Reading the interface between a minibinder and RusA

The starting design is a helical minibinder of 94 residues: SGITFEELLAAMQAALRRLIRETRDEELRAIYESFLDLLDYAVSIEDVKELFRVLLRRVGAVYRERGYSEEDVRREKDRIRRILREEIRRRARQ

Its target is the crossover junction endodeoxyribonuclease RusA: MTYQVSLPWPATALSPNARAHWAEKARATKKARFDARIACIDAGITKLPWERMHVDIVFCAPDWRPYDSDNALARAKSSLDGVADATGIDDRHWTYAISRGEPVEGGQILVTLSEGAA

This is the structural model for those sequences.
Amino acid sequence: MTYQVSLPWPATALSPNARAHWAEKARATKKARFDARIACIDAGITKLPWERMHVDIVFCAPDWRPYDSDNALARAKSSLDGVADATGIDDRHWTYAISRGEPVEGGQILVTLSEGAA
Amino acid sequence: SGITFEELLAAMQAALRRLIRETRDEELRAIYESFLDLLDYAVSIEDVKELFRVLLRRVGAVYRERGYSEEDVRREKDRIRRILREEIRRRARQ
Repeated sequence: MTYQVSLPWPATALSPNARAHWAEKARATKKARFDARIACIDAGITKLPWERMHVDIVFCAPDWRPYDSDNALARAKSSLDGVADATGIDDRHWTYAISRGEPVEGGQILVTLSEGAA
Repeated sequence: SGITFEELLAAMQAALRRLIRETRDEELRAIYESFLDLLDYAVSIEDVKELFRVLLRRVGAVYRERGYSEEDVRREKDRIRRILREEIRRRARQ
């Protein structure tokens, strides 16, 4: 069984290179986690009975500007925390696949979840 | 309007707790419980409104998957809206 969900692109304040004020970062962190969790629930994803989870992550940036996958993943940390919240599966039990997709207006993080191998 | 974020948040929490107590449907209860937990992460009135819209969409989806008519779906959504309005009114009288 697999689940797919599109998460909103995280606020600029969450970029590793951003110089946002700490309060702005805190608010953006909370918002990204909320947005990701609500997106999962809207897609019908709730607590899963899996011990391990494979997470296929496709970063579809809002434009064609250069970025690397490490920076994209760091920016998305709060969003992925929301996925952990929704599924009930702590990220220490995840395996990852990370790739870049075509840019989309506003950006998205396309996440596919499947039961991980024991 | 005159409702604060804290008042709307409390009203939404109370509405969800009522829905959790009243439902005998395990799938709907799990949905309501997930939304109740999600409210801890809301940061604005807009977040609470978005949460409510998604709640109604999820309830509708559950009913439709079970073969209920669009009128049944509308009736249930209206019932949920009434519960939230009651909780809002209770707090606005403070």

Every structure and binding outcome here is a computed prediction, with no experiment behind it.

The binder lays its second and third helices, and the loop between them, along a target helix. Binder Phe35, Leu38, Leu51, Val54 and Arg58 cover a nonpolar strip formed by target Phe34, Ile38 and Ile41, while binder Tyr41, Ala42 and Val43 sit toward one end, around target Lys30, Arg33 and Phe34. Salt bridges flank the strip, joining binder Asp47 to target Lys31 and binder Arg57 to target Asp42.

Trial 1. D37E/L51M — predicted call: better. Binder Asp37 only grazes target Arg37, whereas the longer Glu37 rests against it and forms salt bridges with both it and target Lys47. Binder Met51 keeps leucine's contact with target Phe34 and adds target Ile38, though binder Asp47 loses its packing against target Lys31. Either change could supply the gain, and both enter the running best.

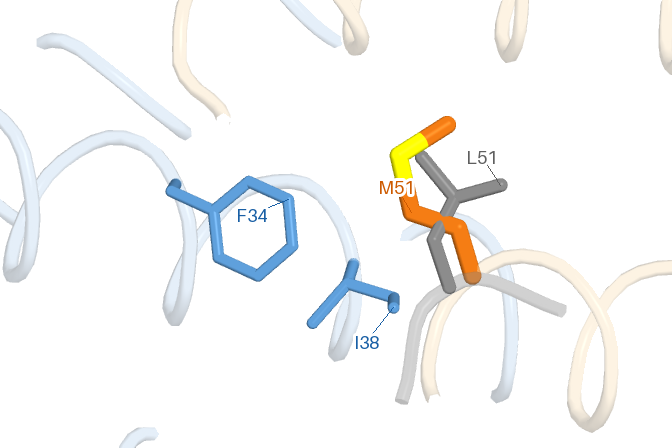
L51M beside target Phe34 and Ile38, with the old side chain in gray, the new one in orange and target residues in blue. Throughout, dashed lines are the polar contacts of just the one model drawn; the text follows the consensus of the predictions, so the two can differ.

Trial 2. Relative to the running best, L38Y/A42W is predicted to bind far worse. Binder Leu38 nestles among target Phe34, Arg37 and Ile38, while binder Ala42 hardly reaches the target. The variant cannot be placed reliably, so its contacts are unknown. Crowding by either ring is plausible, and neither change is kept.

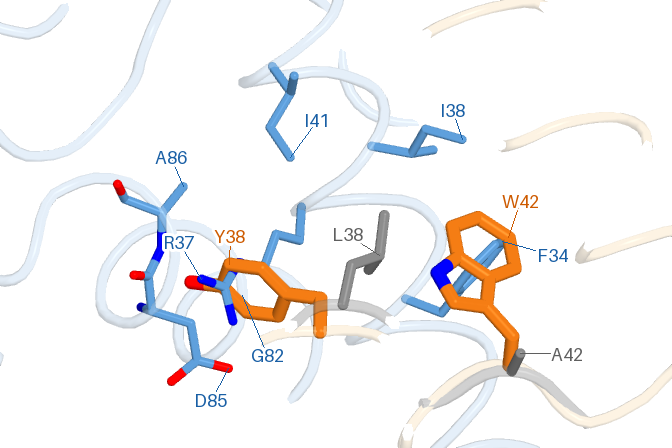
L38Y/A42W laid onto the earlier design's pose, near target Phe34, Arg37, Ile38 and Ile41.

Trial 3. Once M51W is made, the binder is expected to grip the target far more loosely than the running best does. Binder Met51 lies against target Phe34 and Ile38, and with tryptophan there no dependable binding arrangement emerges. The rigid indole probably needs more room than the site offers, so methionine stays.

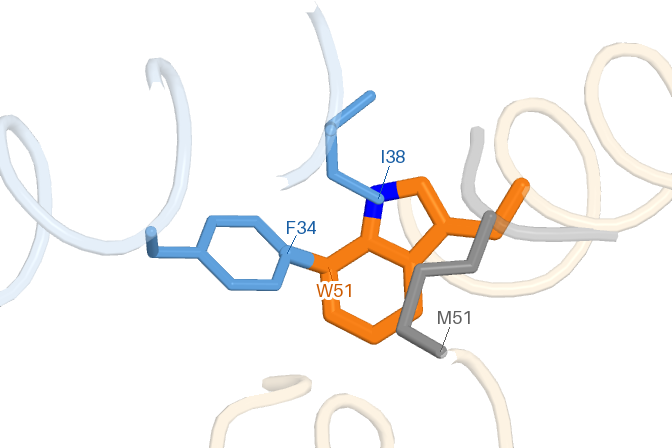
M51W beside target Phe34 and Ile38.

Trial 4. The A30L/E37K variant is predicted to bind much less strongly. Binder Leu30, like the alanine before it, only skims the target loop at Thr46. Binder Lys37 gives up glutamate's salt bridges to target Arg37 and Lys47 and brings a positive charge near them. That reversal is the likelier cause, and both changes are dropped.

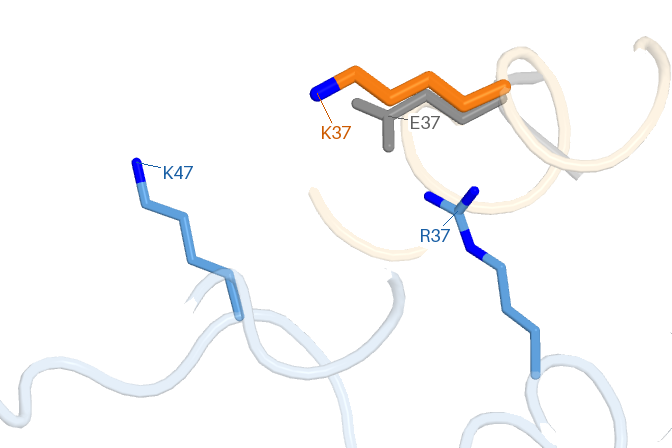
E37K with target Arg37 and Lys47.

Trial 5. A30E/A42W — predicted call: no real difference. From marginal contacts, binder Glu30 gains a hydrogen bond to target Thr46 and binder Trp42 settles against target Lys30. Elsewhere, the binder's Glu37 loses its bridge to target Lys47, and its Glu50 and Val54 leave target Ile38. Gains and losses may cancel, and the running best stands. Tolerance of A42W here points suspicion at L38Y in trial 2.

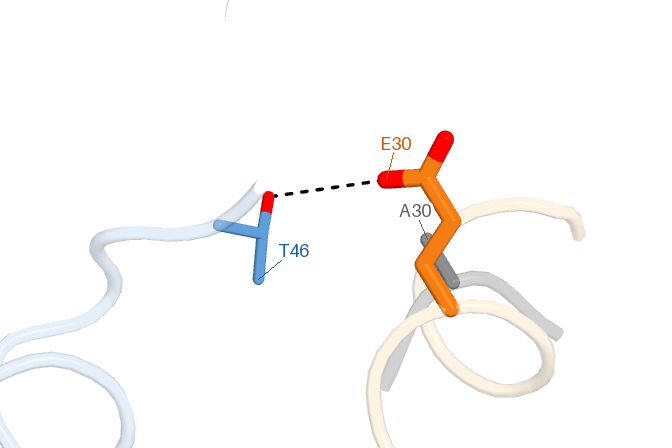
A30E next to target Thr46.

Trial 6. Relative to the running best, M51I/R58N is predicted to bind far worse. Binder Arg58 lies along target Ile41 and Asp42 and hydrogen-bonds to the backbone of that isoleucine. Asparagine may be too short to do likewise, and a branched residue at binder position 51 may fit poorly against target Phe34 and Ile38. No trustworthy pose is available to check either idea, and the pair is discarded.

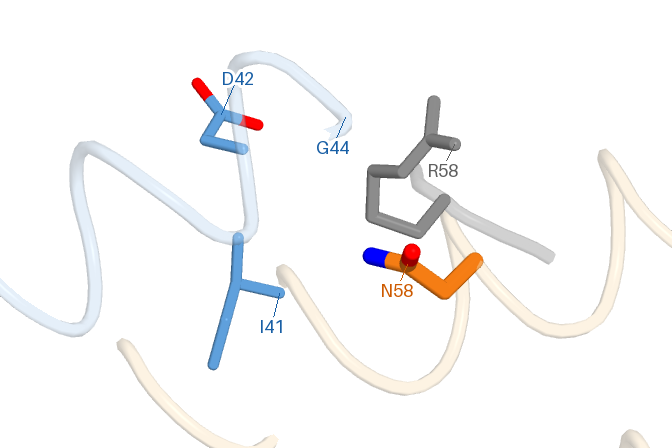
R58N with target Ile41, Asp42 and Gly44.

Trial 7. With Y41F made, the binder is expected to hold the target about as tightly as the running best does. Binder Tyr41 leans on target Arg33 and Phe34, whereas phenylalanine merely brushes target Phe34 and Arg37. The bridge from binder Asp47 to target Lys31 also disappears. This end of the interface seems forgiving, but tyrosine is retained.

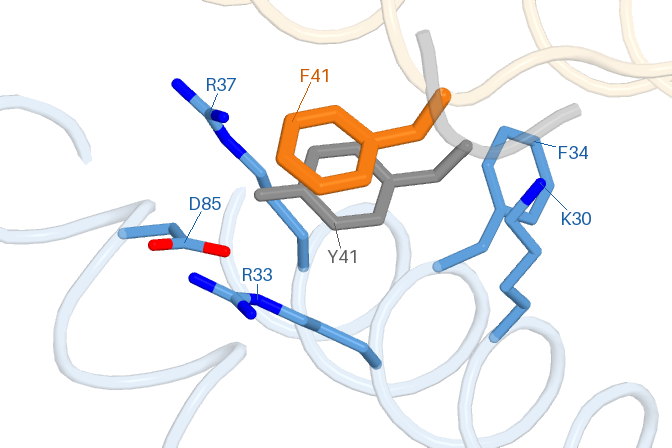
Y41F among target Lys30, Arg33, Phe34 and Arg37.

Trial 8. The L38V/R58V variant is computed to bind much less strongly. Binder Val38 still meets target Phe34, Arg37 and Ile38. Binder Val58, however, loses arginine's backbone hydrogen bond and scarcely reaches target Ile41, and binder Glu50 comes off target Ile38. The contacts implicate R58V more than its partner, and neither is carried forward.

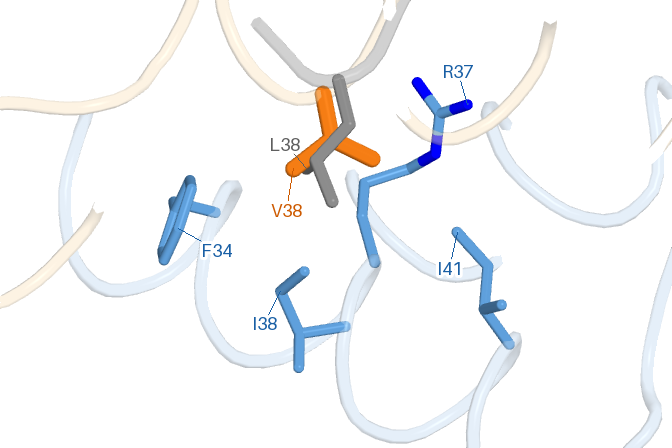
L38V with target Phe34, Arg37, Ile38 and Ile41.

Trial 9. I31R/L38W — predicted call: far worse. Binder Ile31 is peripheral, just touching target Thr46, while binder Leu38 sits on the nonpolar strip. The variant has no reliable placement and is set aside. A large ring may again overfill binder position 38, although the new arginine could also contribute.

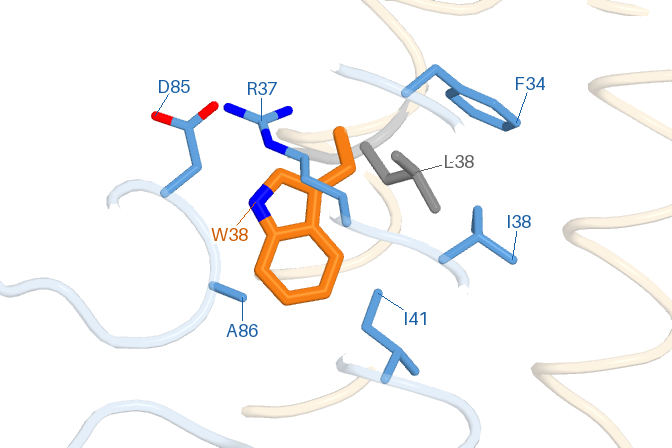
L38W near target Phe34, Arg37, Ile38 and Ile41.

Trial 10. Against the running best, D47E/R58F is predicted to bind far worse. Glutamate preserves the charge that binder Asp47 offers target Lys31, but a phenylalanine side chain cannot replace the hydrogen bond from binder Arg58 to the backbone of target Ile41. With the pose uncertain, suspicion of R58F rests on chemistry and the earlier trials. The running best is unchanged.

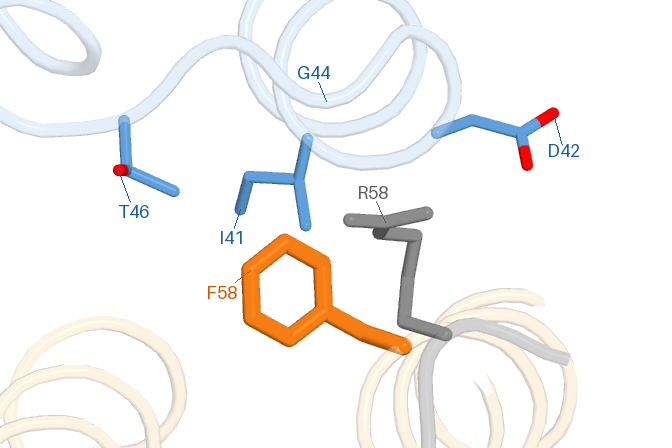
R58F with target Ile41, Asp42, Gly44 and Thr46.

Trial 11. Once S34A is made, the binder is expected to grip more tightly than the running best does. Both serine and alanine at binder position 34 rest on target Ile41, and binder Val43 loses contact with target Lys30, so the contacts do not explain the gain. Removing a hydroxyl beside a nonpolar residue may help, as may alanine's preference for helices. S34A joins the running best.

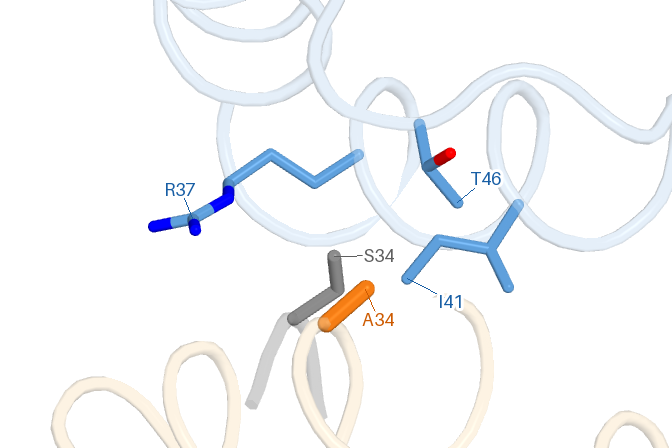
S34A beside target Arg37, Ile41 and Thr46.

Trial 12. The L38R/R58E variant is predicted to bind far less strongly. It yields no credible pose, but the old contacts suggest repulsion at both sites. Binder position 38 would put a positive charge beside target Arg37, and binder position 58 a negative one beside target Asp42. Both changes are left behind.

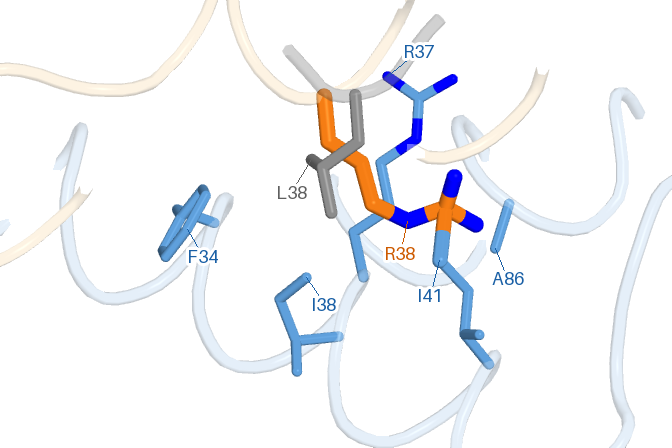
L38R among target Phe34, Arg37, Ile38 and Ile41.

Trial 13. D47N/R58Q — predicted call: far worse. Binder Asn47 still touches target Phe34, and binder Gln58 keeps the backbone hydrogen bond to target Ile41 but leaves target Asp42. The binder's Tyr41 and Ala42 gain contacts around target Phe34, while its Ala34, Glu37 and Glu50 lose their links to target Ile41, Lys47 and Ile38, respectively. Keeping the hydrogen bond is apparently not enough, and the pair is dropped.

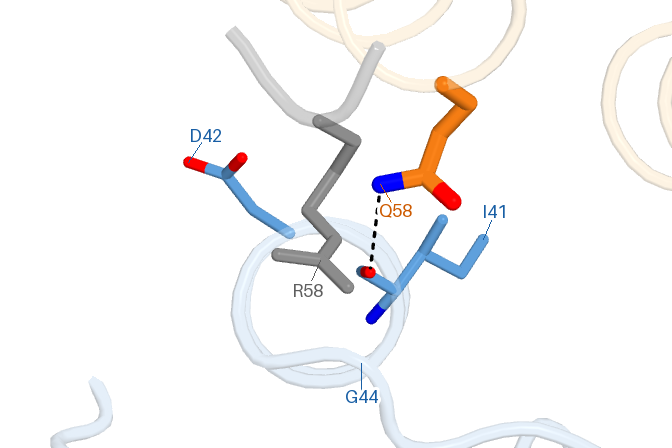
R58Q with target Ile41, Asp42 and Gly44.

Trial 14. Relative to the running best, F35I/L38A is predicted to bind better. Binder Ile35 keeps target Ile41 but releases target Ile38, and binder Ala38 retains only target Arg37 among leucine's partners. Meanwhile binder Ala34 meets target Thr46, binder Glu37 presses against target Arg37, and binder Val54 trades target Ile38 for Ile41. Smaller side chains may let the helices seat differently. Both changes are kept, with neither's share isolated.

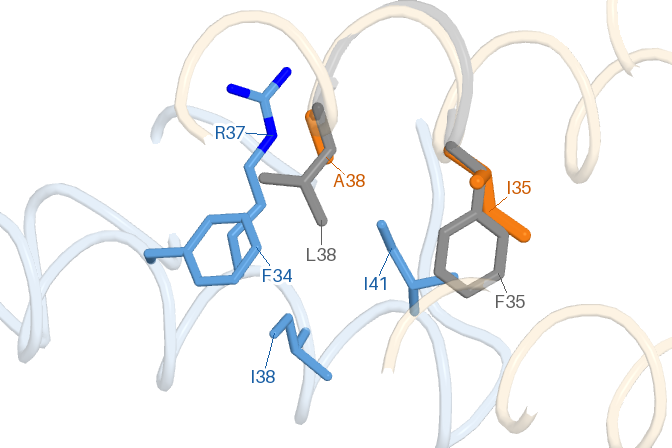
F35I/L38A facing target Phe34, Arg37, Ile38 and Ile41.

Trial 15. After A34Y/R58I, the binder is expected to hold on far more loosely than the running best does. Binder Ala34 fits against target Ile41 and Thr46, and binder Arg58 now lies by target Asp42 and Gly44. The variant's position cannot be established. Tyrosine may be too bulky, isoleucine lacks arginine's reach and charge, and neither is adopted.

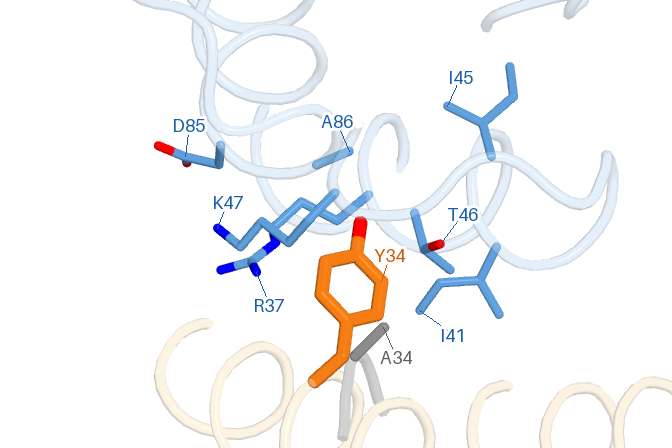
A34Y near target Arg37, Ile41, Thr46 and Lys47.

Trial 16. The E37W/R57N variant is modelled as binding much less strongly. Binder Glu37 bridges to target Arg37 and Lys47, and binder Arg57 to target Asp42. Their neutral replacements make only glancing contact with target Arg37 and Asp42. Losing charge pairing on both helices probably explains the fall, so the charged residues stay.

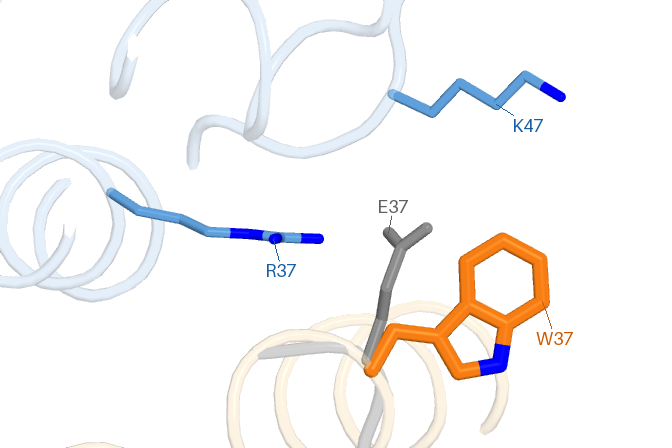
E37W with target Arg37 and Lys47.

Trial 17. V54Y — predicted call: far worse. Binder Val54 sits against target Ile41 and Asp42, and tyrosine leaves the complex without a convincing arrangement. As a lone change, it suggests that this site has little room for a large ring. Valine remains.

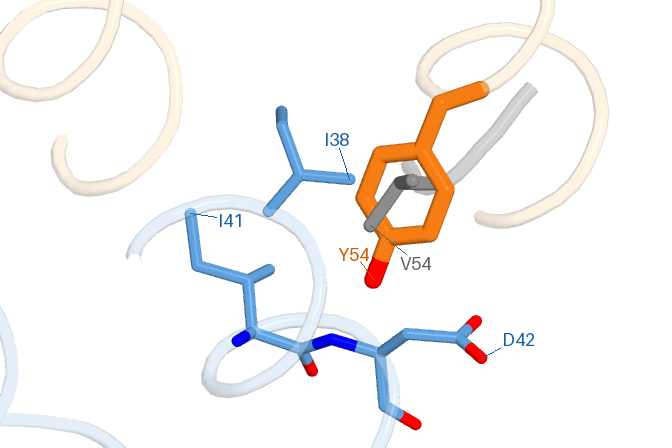
V54Y beside target Ile38, Ile41 and Asp42.

Trial 18. Compared with the running best, A42V/R57K is predicted to bind about the same. Binder Val42 meets target Phe34 more fully than alanine does, and binder Lys57 preserves the bridge to target Asp42. Binder Arg53 also pairs with that aspartate, binder Asp47 with target Lys31, and binder Val54 regains target Ile38. The added contacts bring no clear benefit, and the changes are not kept.

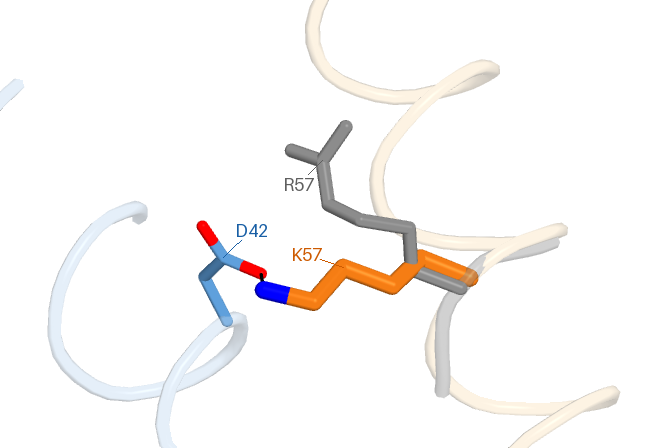
R57K next to target Asp42.

Trial 19. Once M51S is made, the binder is expected to grip the target more tightly than the running best does. Serine hardly reaches target Phe34 and Ile38, which methionine covers, and binder Ala34, Glu37 and Glu50 each shed some packing. However, binder Tyr41 now settles onto target Lys30, Arg33 and Phe34, perhaps because the smaller residue lets that end come closer. M51S is kept.

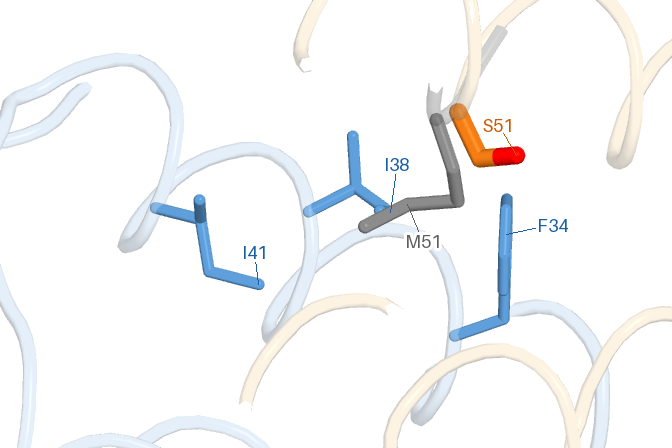
M51S with target Phe34, Ile38 and Ile41.

The overall best carries S34A/F35I/D37E/L38A/L51S and is predicted to bind far better than the start, with a confidently modelled interface: SGITFEELLAAMQAALRRLIRETRDEELRAIYEAILEALDYAVSIEDVKESFRVLLRRVGAVYRERGYSEEDVRREKDRIRRILREEIRRRARQ

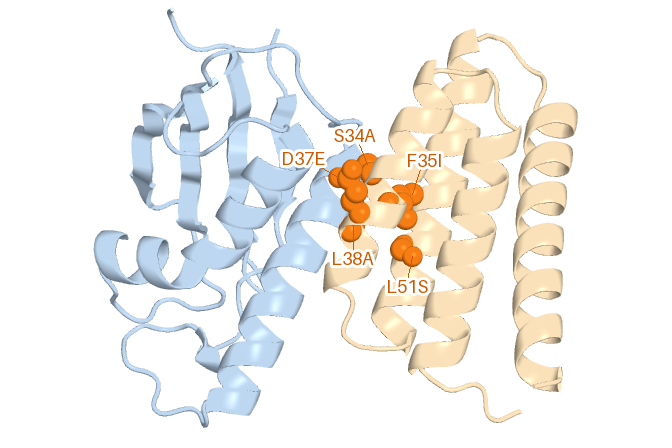
The whole final complex, with the target in pale blue, the binder in pale orange and side chains that differ from the start as orange spheres.

The predictions favor a binder that presents compact side chains to the target's strip of Phe34, Ile38 and Ile41. Binder Ala34, Ile35, Ala38 and Val54 cover the isoleucines, Ser51 of the binder leaves room, and binder Tyr41 covers the phenylalanine end. Large rings fare badly at binder positions 51 and 54 as single changes, and at 34 and 38 in combination.

Around that center, the predictions favor complementary charges: glutamate at binder position 37 for target Arg37 and Lys47, and arginine or lysine at binder position 57 for target Asp42. Binder Arg58, which reaches target Asp42 and the backbone of target Ile41, appears worth preserving, since every variant lacking it is predicted to bind far worse, though each also carries another change. Binder positions 41 and 42 look more tolerant. The main things to avoid are extra bulk in the center and the loss or reversal of charge at binder positions 37, 57 and 58.